Researcher: The target is a SIP domain-containing protein from Citricoccus, possibly just one domain of it: MSGASHFLFVGDHRDVELIARILATLPDTSYGQVFIEVPSDQCIVPIAAPQGMTVHWLLNSPQDAPAAPGDRALQALNAWAVEWMADHLTGHDLPYLMWVGCHGNLGVSERCRDLSAVNGELHLHHPHFH

The starting binder is a nanobody, numbered sequentially along its chain: QVQLQQSGGGLVQAGGSLRLSCAASGRTDDVFAAGWFRQAPGKEREFVGGILIHFGRTTYADSVRGRFTISRDDAKATVYLQMNSLKPEDTAVYYCATLSRVDLSTSPEDYEIWGQGTQVTVSS

Here is the predicted structure of the unmutated complex.
Amino acid sequence: MSGASHFLFVGDHRDVELIARILATLPDTSYGQVFIEVPSDQCIVPIAAPQGMTVHWLLNSPQDAPAAPGDRALQALNAWAVEWMADHLTGHDLPYLMWVGCHGNLGVSERCRDLSAVNGELHLHHPHFH
Amino acid sequence: QVQLQQSGGGLVQAGGSLRLSCAASGRTDDVFAAGWFRQAPGKEREFVGGILIHFGRTTYADSVRGRFTISRDDAKATVYLQMNSLKPEDTAVYYCATLSRVDLSTSPEDYEIWGQGTQVTVSS
């Protein structure tokens, strides 16, 4: 695989271990963004990743407006899609490699379905819960 | 310690189709990429195509692009090679192989675990 690839990871605290394992095996030329929603700053842990990958922790504070697990991750996914996908492609091969967890959040699952339906060439993996 | 069990294959007339399967067992959560290779008599193994398991990104050798499709079934830990519009030059032993990293190398030497091989014969 030559050339750099643009990765997106979106998850919650339950996804941290798998995301970290995948990040540890990425080529050094990888770049992109990681968004991980956690219930508190005590859930933030060091994550090894290629220099071009930026890890963003999304905190749910007790002082915040009520949000279901994964709702901040969904907001990050939506914002990311507006920034990177709206102007990029009229063709088949979308350059993004996307992993989206947040198992059990219906809004996240619906967004992943919508993105995949509009862009049949999109490399997005959204693991199901049973 | 991942084991790969291949199935499918056989004899088919030119223009026909076959589907090969590669089922992983053992520590399958360590499989981050899978590749398909083929080896015709007297030739070296050559890359056919591959898939990044956690992303669904596929790539194909030019000789098979548009005719072969790689897919996966995560529940069964299985990767498939759908071969359409088969030609006599597709005749070979087909192998699946896996990597424990996010990479789709075209070099057989980089792959860590290999299936046993499946003969595909395309008659004219």

What does the site look like?

Modeller: Target residues F7, F9, L97, M98 and W99 form a hydrophobic patch on strands. Beside it lie the helical residues L18, R21, I22 and T25, and loops carrying L26, P27, H123, L124 and H125. All structures and binding effects here are computed, with nothing measured.

Researcher: Quick check on the opening round, R to K at position 57: predicted gain, loss or wash?

Modeller: A gain, so K57 enters the working design. This CDR2 residue rests against target L97 and H123 before and after. Lysine keeps the positive charge with a smaller tip, which may fit more easily, but the contacts reveal no cause.

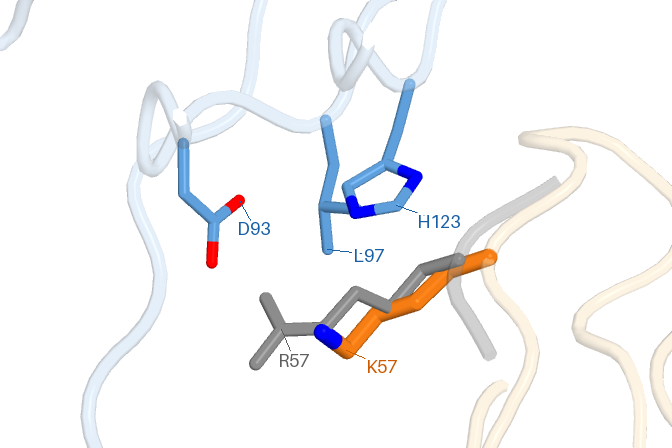
R to K at position 57 near target D93, L97 and H123, with the old side chain gray, the new one orange and target residues blue. Here and below, any dashes link polar atoms that lie close in one sampled model; only those that persist from model to model count as bonds in the text.

Researcher: Is it true that I to L at position 53, with H to I at position 54, would leave binding unaffected?

Modeller: No, predicted binding drops. In CDR2, I53 only grazes target H125, and leucine makes no lasting contact. H54 lies against target L18 and I22, while isoleucine keeps only I22. Binder F55 also loses target I22, and binder D29 loses its backbone hydrogen bond to target R21. Either substitution could be responsible.

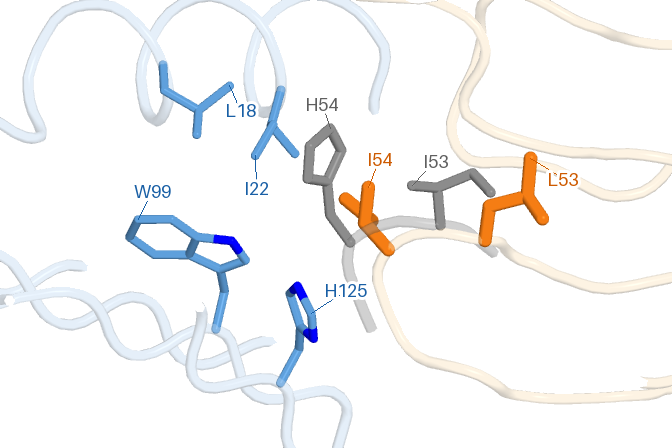
I to L at position 53 and H to I at position 54, with target L18, I22, W99 and H125.

Researcher: What happens to binding with R to L at position 101?

Modeller: It is predicted to deteriorate. Both side chains at this CDR3 position touch target T25, but backbone hydrogen bonds disappear from binder D29 to target R21 and from binder V102 to target T25. Arginine may help position the loops along the helix.

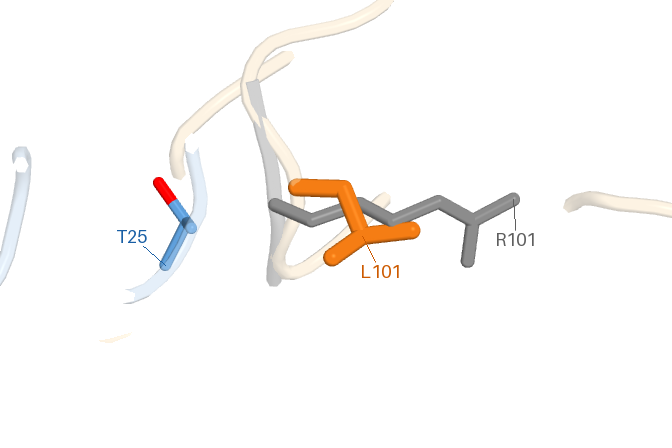
R to L at position 101, beside target T25.

Researcher: Does the nanobody bind better with H to I at position 54 and R to H at position 101?

Modeller: No, the prediction is worse. H101 still touches target T25, but I54 again lacks target L18. The backbone bond from binder D29 and the contact between binder F55 and target I22 go too. That repeats the earlier pattern with I54, though neither round isolates it.

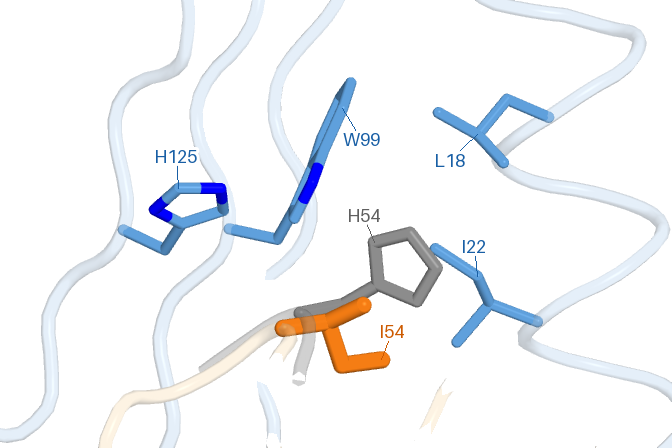
H to I at position 54, with target L18, I22, W99 and H125.

Researcher: V to L at position 102: gain, loss or wash?

Modeller: A large predicted loss. Valine in CDR3 touches target F7 and L26 and forms a backbone-to-backbone hydrogen bond with target T25. Leucine keeps F7, leans on T25 and retains some hydrogen bonding there, but loses L26 and the backbone pairing. The longer side chain probably pushes the loop out of place.

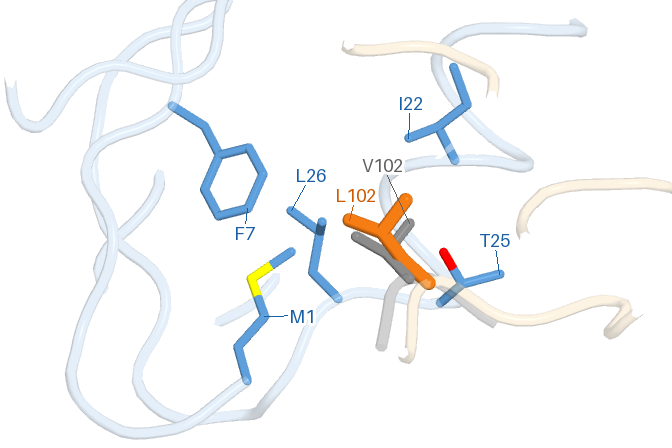
V to L at position 102, among target F7, I22, T25 and L26.

Researcher: Would H to F at position 54, with F to L at position 55, leave binding unaffected?

Modeller: No, predicted binding falls sharply, and the nanobody cannot be placed reliably. In the working design, H54 meets the target helix, while its CDR2 neighbour F55 nestles among target F7, F9, I22, L97 and M98. Adding a larger ring at one position and removing a ring at the next may spoil that fit.

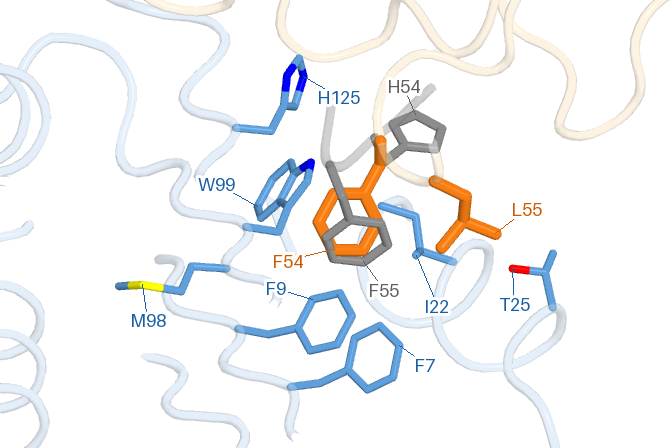
H to F at position 54 and F to L at position 55, with target F7, F9, I22, M98 and W99.

Researcher: What happens with F to Y at position 55?

Modeller: Modelled binding deteriorates badly, with no trustworthy pose. Tyrosine adds just a hydroxyl to the ring that sits in the target's hydrophobic patch. I infer that the group lacks either room or a hydrogen-bond partner there.

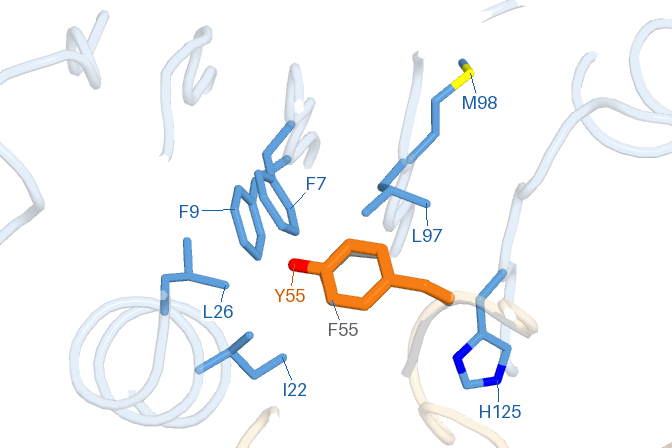
F to Y at position 55, among target F7, F9, I22, L97 and M98.

Researcher: Is binding better with F to H at position 32?

Modeller: No, it is predicted to be about the same, so F32 stays. This CDR1 ring touches target R21 and T25, whereas histidine touches I22 and T25. Binder D29 loses its backbone bond and binder H54 loses target L18, so those losses do not always bring a penalty. A more polar ring seems acceptable here.

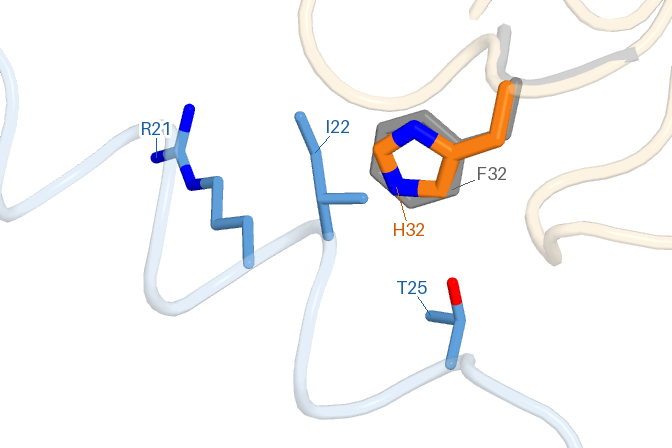
F to H at position 32, beside target R21, I22 and T25.

Researcher: Gain, loss or wash for F to Q at position 55?

Modeller: A large predicted loss, again without a dependable pose. Glutamine puts a flexible, polar amide where the ring meets target F7, F9 and their neighbours. Burying an amide among greasy side chains is usually costly, which may explain it.

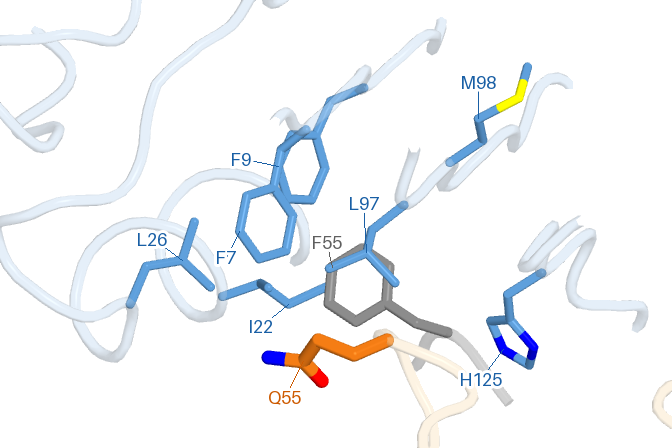
F to Q at position 55, among target F7, F9, I22, L97 and M98.

Researcher: Is it true that K to A at position 57 would leave binding unaffected?

Modeller: Yes, essentially, in the prediction, and K57 is retained. Alanine gives up target L97 but still touches H123. Neither the positive charge nor the long reach appears essential.

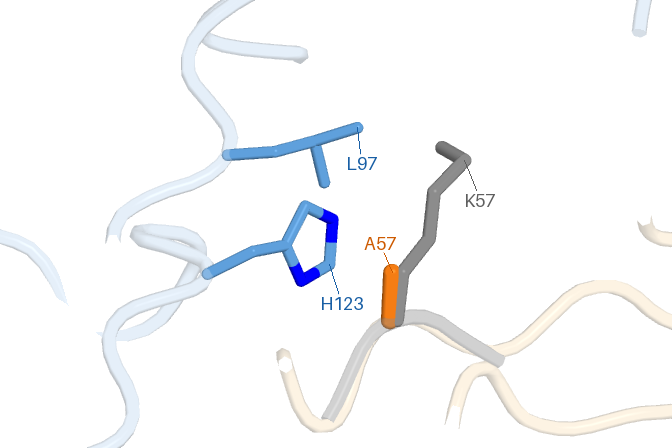
K to A at position 57, beside target L97 and H123.

Researcher: What happens with H to L at position 54 and R to Q at position 101?

Modeller: Predicted binding worsens. L54 keeps target I22 but loses L18, and Q101 still meets target T25. Binder D103 gains target P27, while binder F32, F55 and framework R72 lose their packing against target R21, I22 and H125 respectively. The interface seems to shift, and the substitutions cannot be separated.

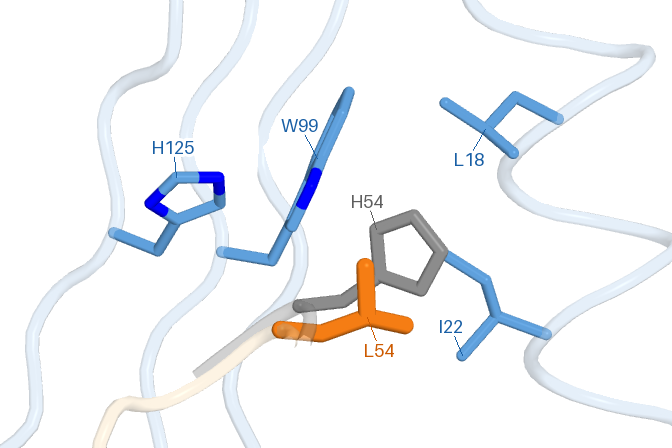
H to L at position 54, with target L18, I22, W99 and H125.

Researcher: Does it bind better with D to E at position 30 and F to Y at position 55?

Modeller: No, the prediction is far worse, and the pose is uncertain. D30 in CDR1 forms a salt bridge with target R21, and glutamate keeps the charge on a longer arm. Tyrosine in the hydrophobic patch gives a similar result alone, so this says little about E30.

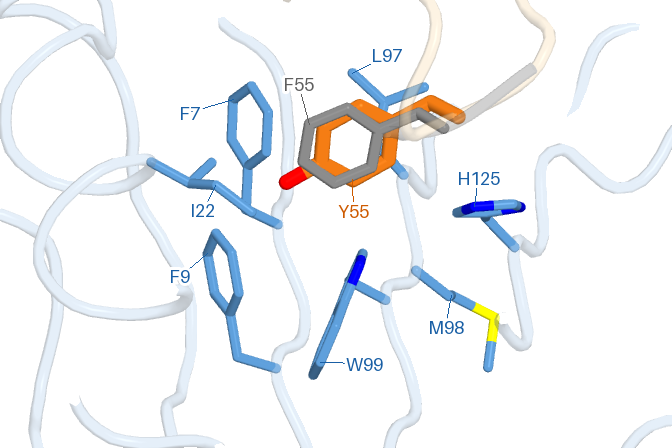
F to Y at position 55, with target F7, F9, I22, L97, M98 and W99.

Researcher: Quick check on V to S at position 102: gain, loss or wash?

Modeller: A predicted gain, and S102 joins the working design. Serine gives up target F7 and L26 but keeps the backbone pairing with target T25, sits against it and adds a side-chain hydrogen bond. Binder F55 now reaches target L26 and binder D103 reaches P27, although binder H54 loses target L18. Given the leucine result, a small polar residue seems to let the loop settle closer.

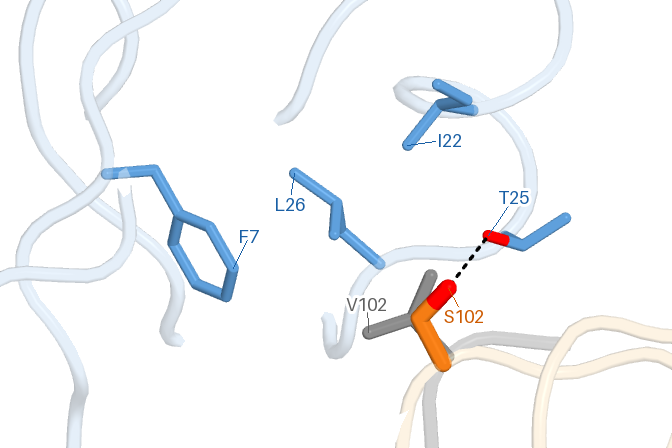
V to S at position 102, among target F7, I22, T25 and L26.

Researcher: Would F to L at position 32, with S to G at position 100, leave binding unaffected?

Modeller: No, predicted binding drops steeply. F32 now spans target R21, I22 and T25, while leucine reaches only T25. Position 100 in CDR3 merely brushes T25 either way. Binder H54 regains target L18 and binder S102 adds a backbone bond to T25, but S102 stops packing there and binder F55 loses target L26. The missing ring, glycine's flexibility or both could be the cause.

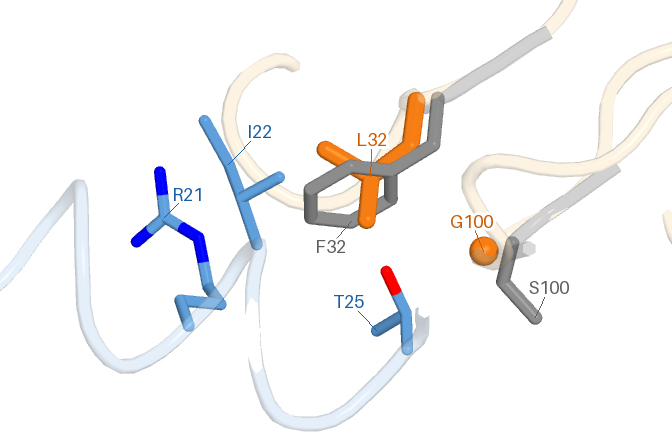
F to L at position 32 and S to G at position 100, beside target R21, I22 and T25.

Researcher: What happens with F to L at position 55 alone?

Modeller: Modelled binding deteriorates. Leucine keeps target F7 and F9 but loses I22, L26, L97, M98 and W99, although binder H54 recovers target L18. Being hydrophobic apparently is not enough, since the patch seems to need the ring's breadth too.

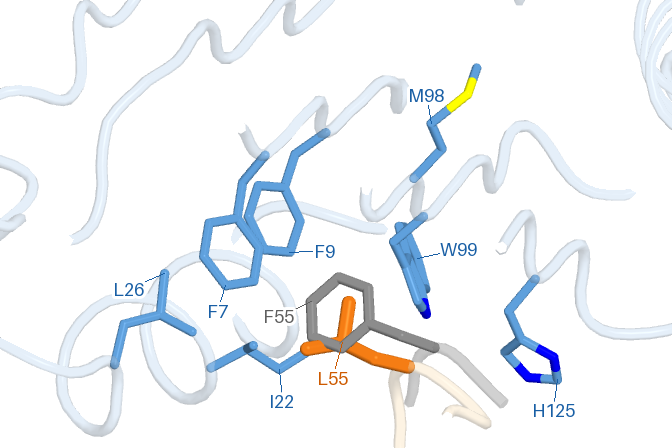
F to L at position 55, among target F7, F9, I22, L26, M98 and W99.

Researcher: Is binding better with D to Q at position 103?

Modeller: No, the prediction is about level, so the working design is unchanged. Both residues at this CDR3 position rest on target P27, suggesting that the negative charge matters little.

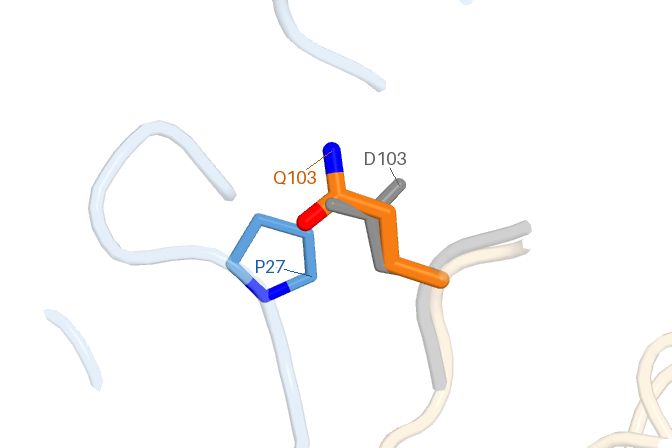
D to Q at position 103, beside target P27.

Researcher: G to N at position 56, with D to Q at position 103: gain, loss or wash?

Modeller: A predicted gain, and both carry forward. Q103 still touches target P27 and is neutral alone, so N56 in CDR2 probably deserves the credit. Glycine only skims target H123, whereas asparagine hydrogen-bonds to the backbone of target L124 and lies against H125. Binder F55 also gains a backbone pairing with L124, and binder H54 reaches target W99. The amide may fasten CDR2 to this target loop.

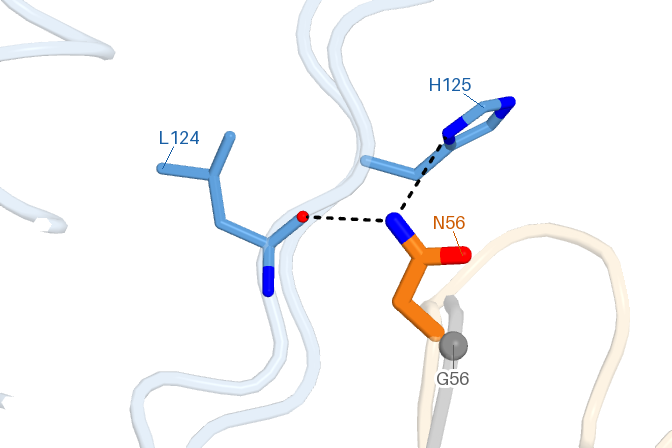
G to N at position 56, beside target L124 and H125.

Researcher: Is it true that K to I at position 57 would leave binding unaffected?

Modeller: No, predicted binding falls sharply, with no reliable pose to inspect. Lysine lies against target L97 and H123. Since alanine is tolerated in an earlier design, lost charge is an unlikely explanation. Isoleucine branches close to the backbone and may crowd the site or distort CDR2.

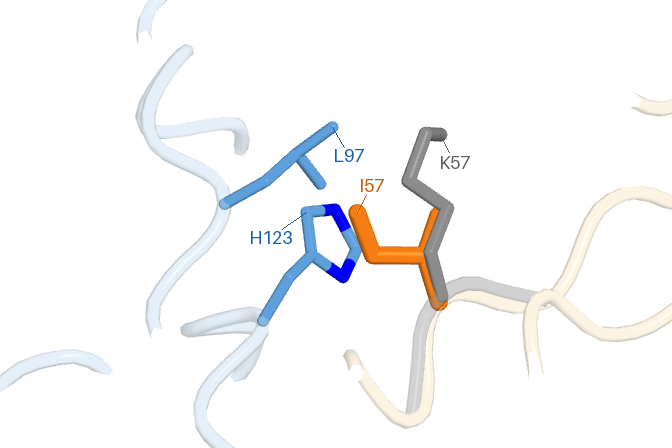
K to I at position 57, laid onto the earlier design's pose beside target L97 and H123.

Researcher: Which design comes out best, and what does this target want?

Modeller: The best carries N56, K57, S102 and Q103. It has a confidently modelled interface and is predicted to bind far better than the start: QVQLQQSGGGLVQAGGSLRLSCAASGRTDDVFAAGWFRQAPGKEREFVGGILIHFNKTTYADSVRGRFTISRDDAKATVYLQMNSLKPEDTAVYYCATLSRSQLSTSPEDYEIWGQGTQVTVSS

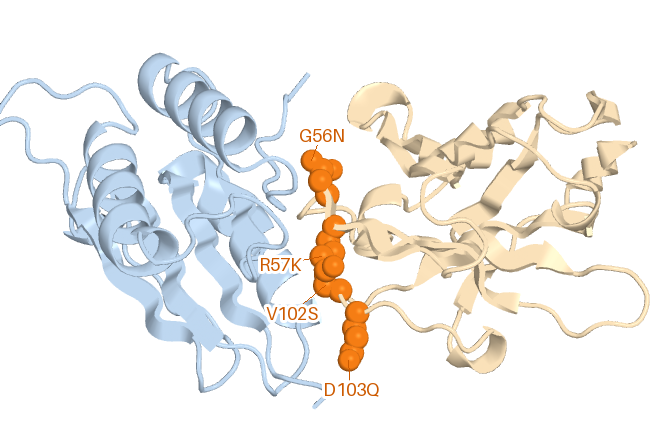
The whole final complex, with the target pale blue, the binder pale orange and side chains that differ from the start as orange spheres.

Modeller: The predictions favor phenylalanine at binder position 55, filling the patch around target F7, F9 and M98, where polar or smaller replacements fare worse. They favor asparagine at 56 to bond with the backbone of target L124, and a small, polar serine at 102 against target T25. Lysine suits 57, with alanine tolerated.

A ring at binder position 32 appears useful, while 103 accepts aspartate or glutamine. Binder D29 and D30 form salt bridges with target R21, and framework D74 bonds to target H125, though none is tested alone. The predictions also favor keeping binder R101 and, less certainly, H54, which is only ever changed alongside another residue. They argue against added bulk at 102, isoleucine at 57 and, most consistently, replacing F55.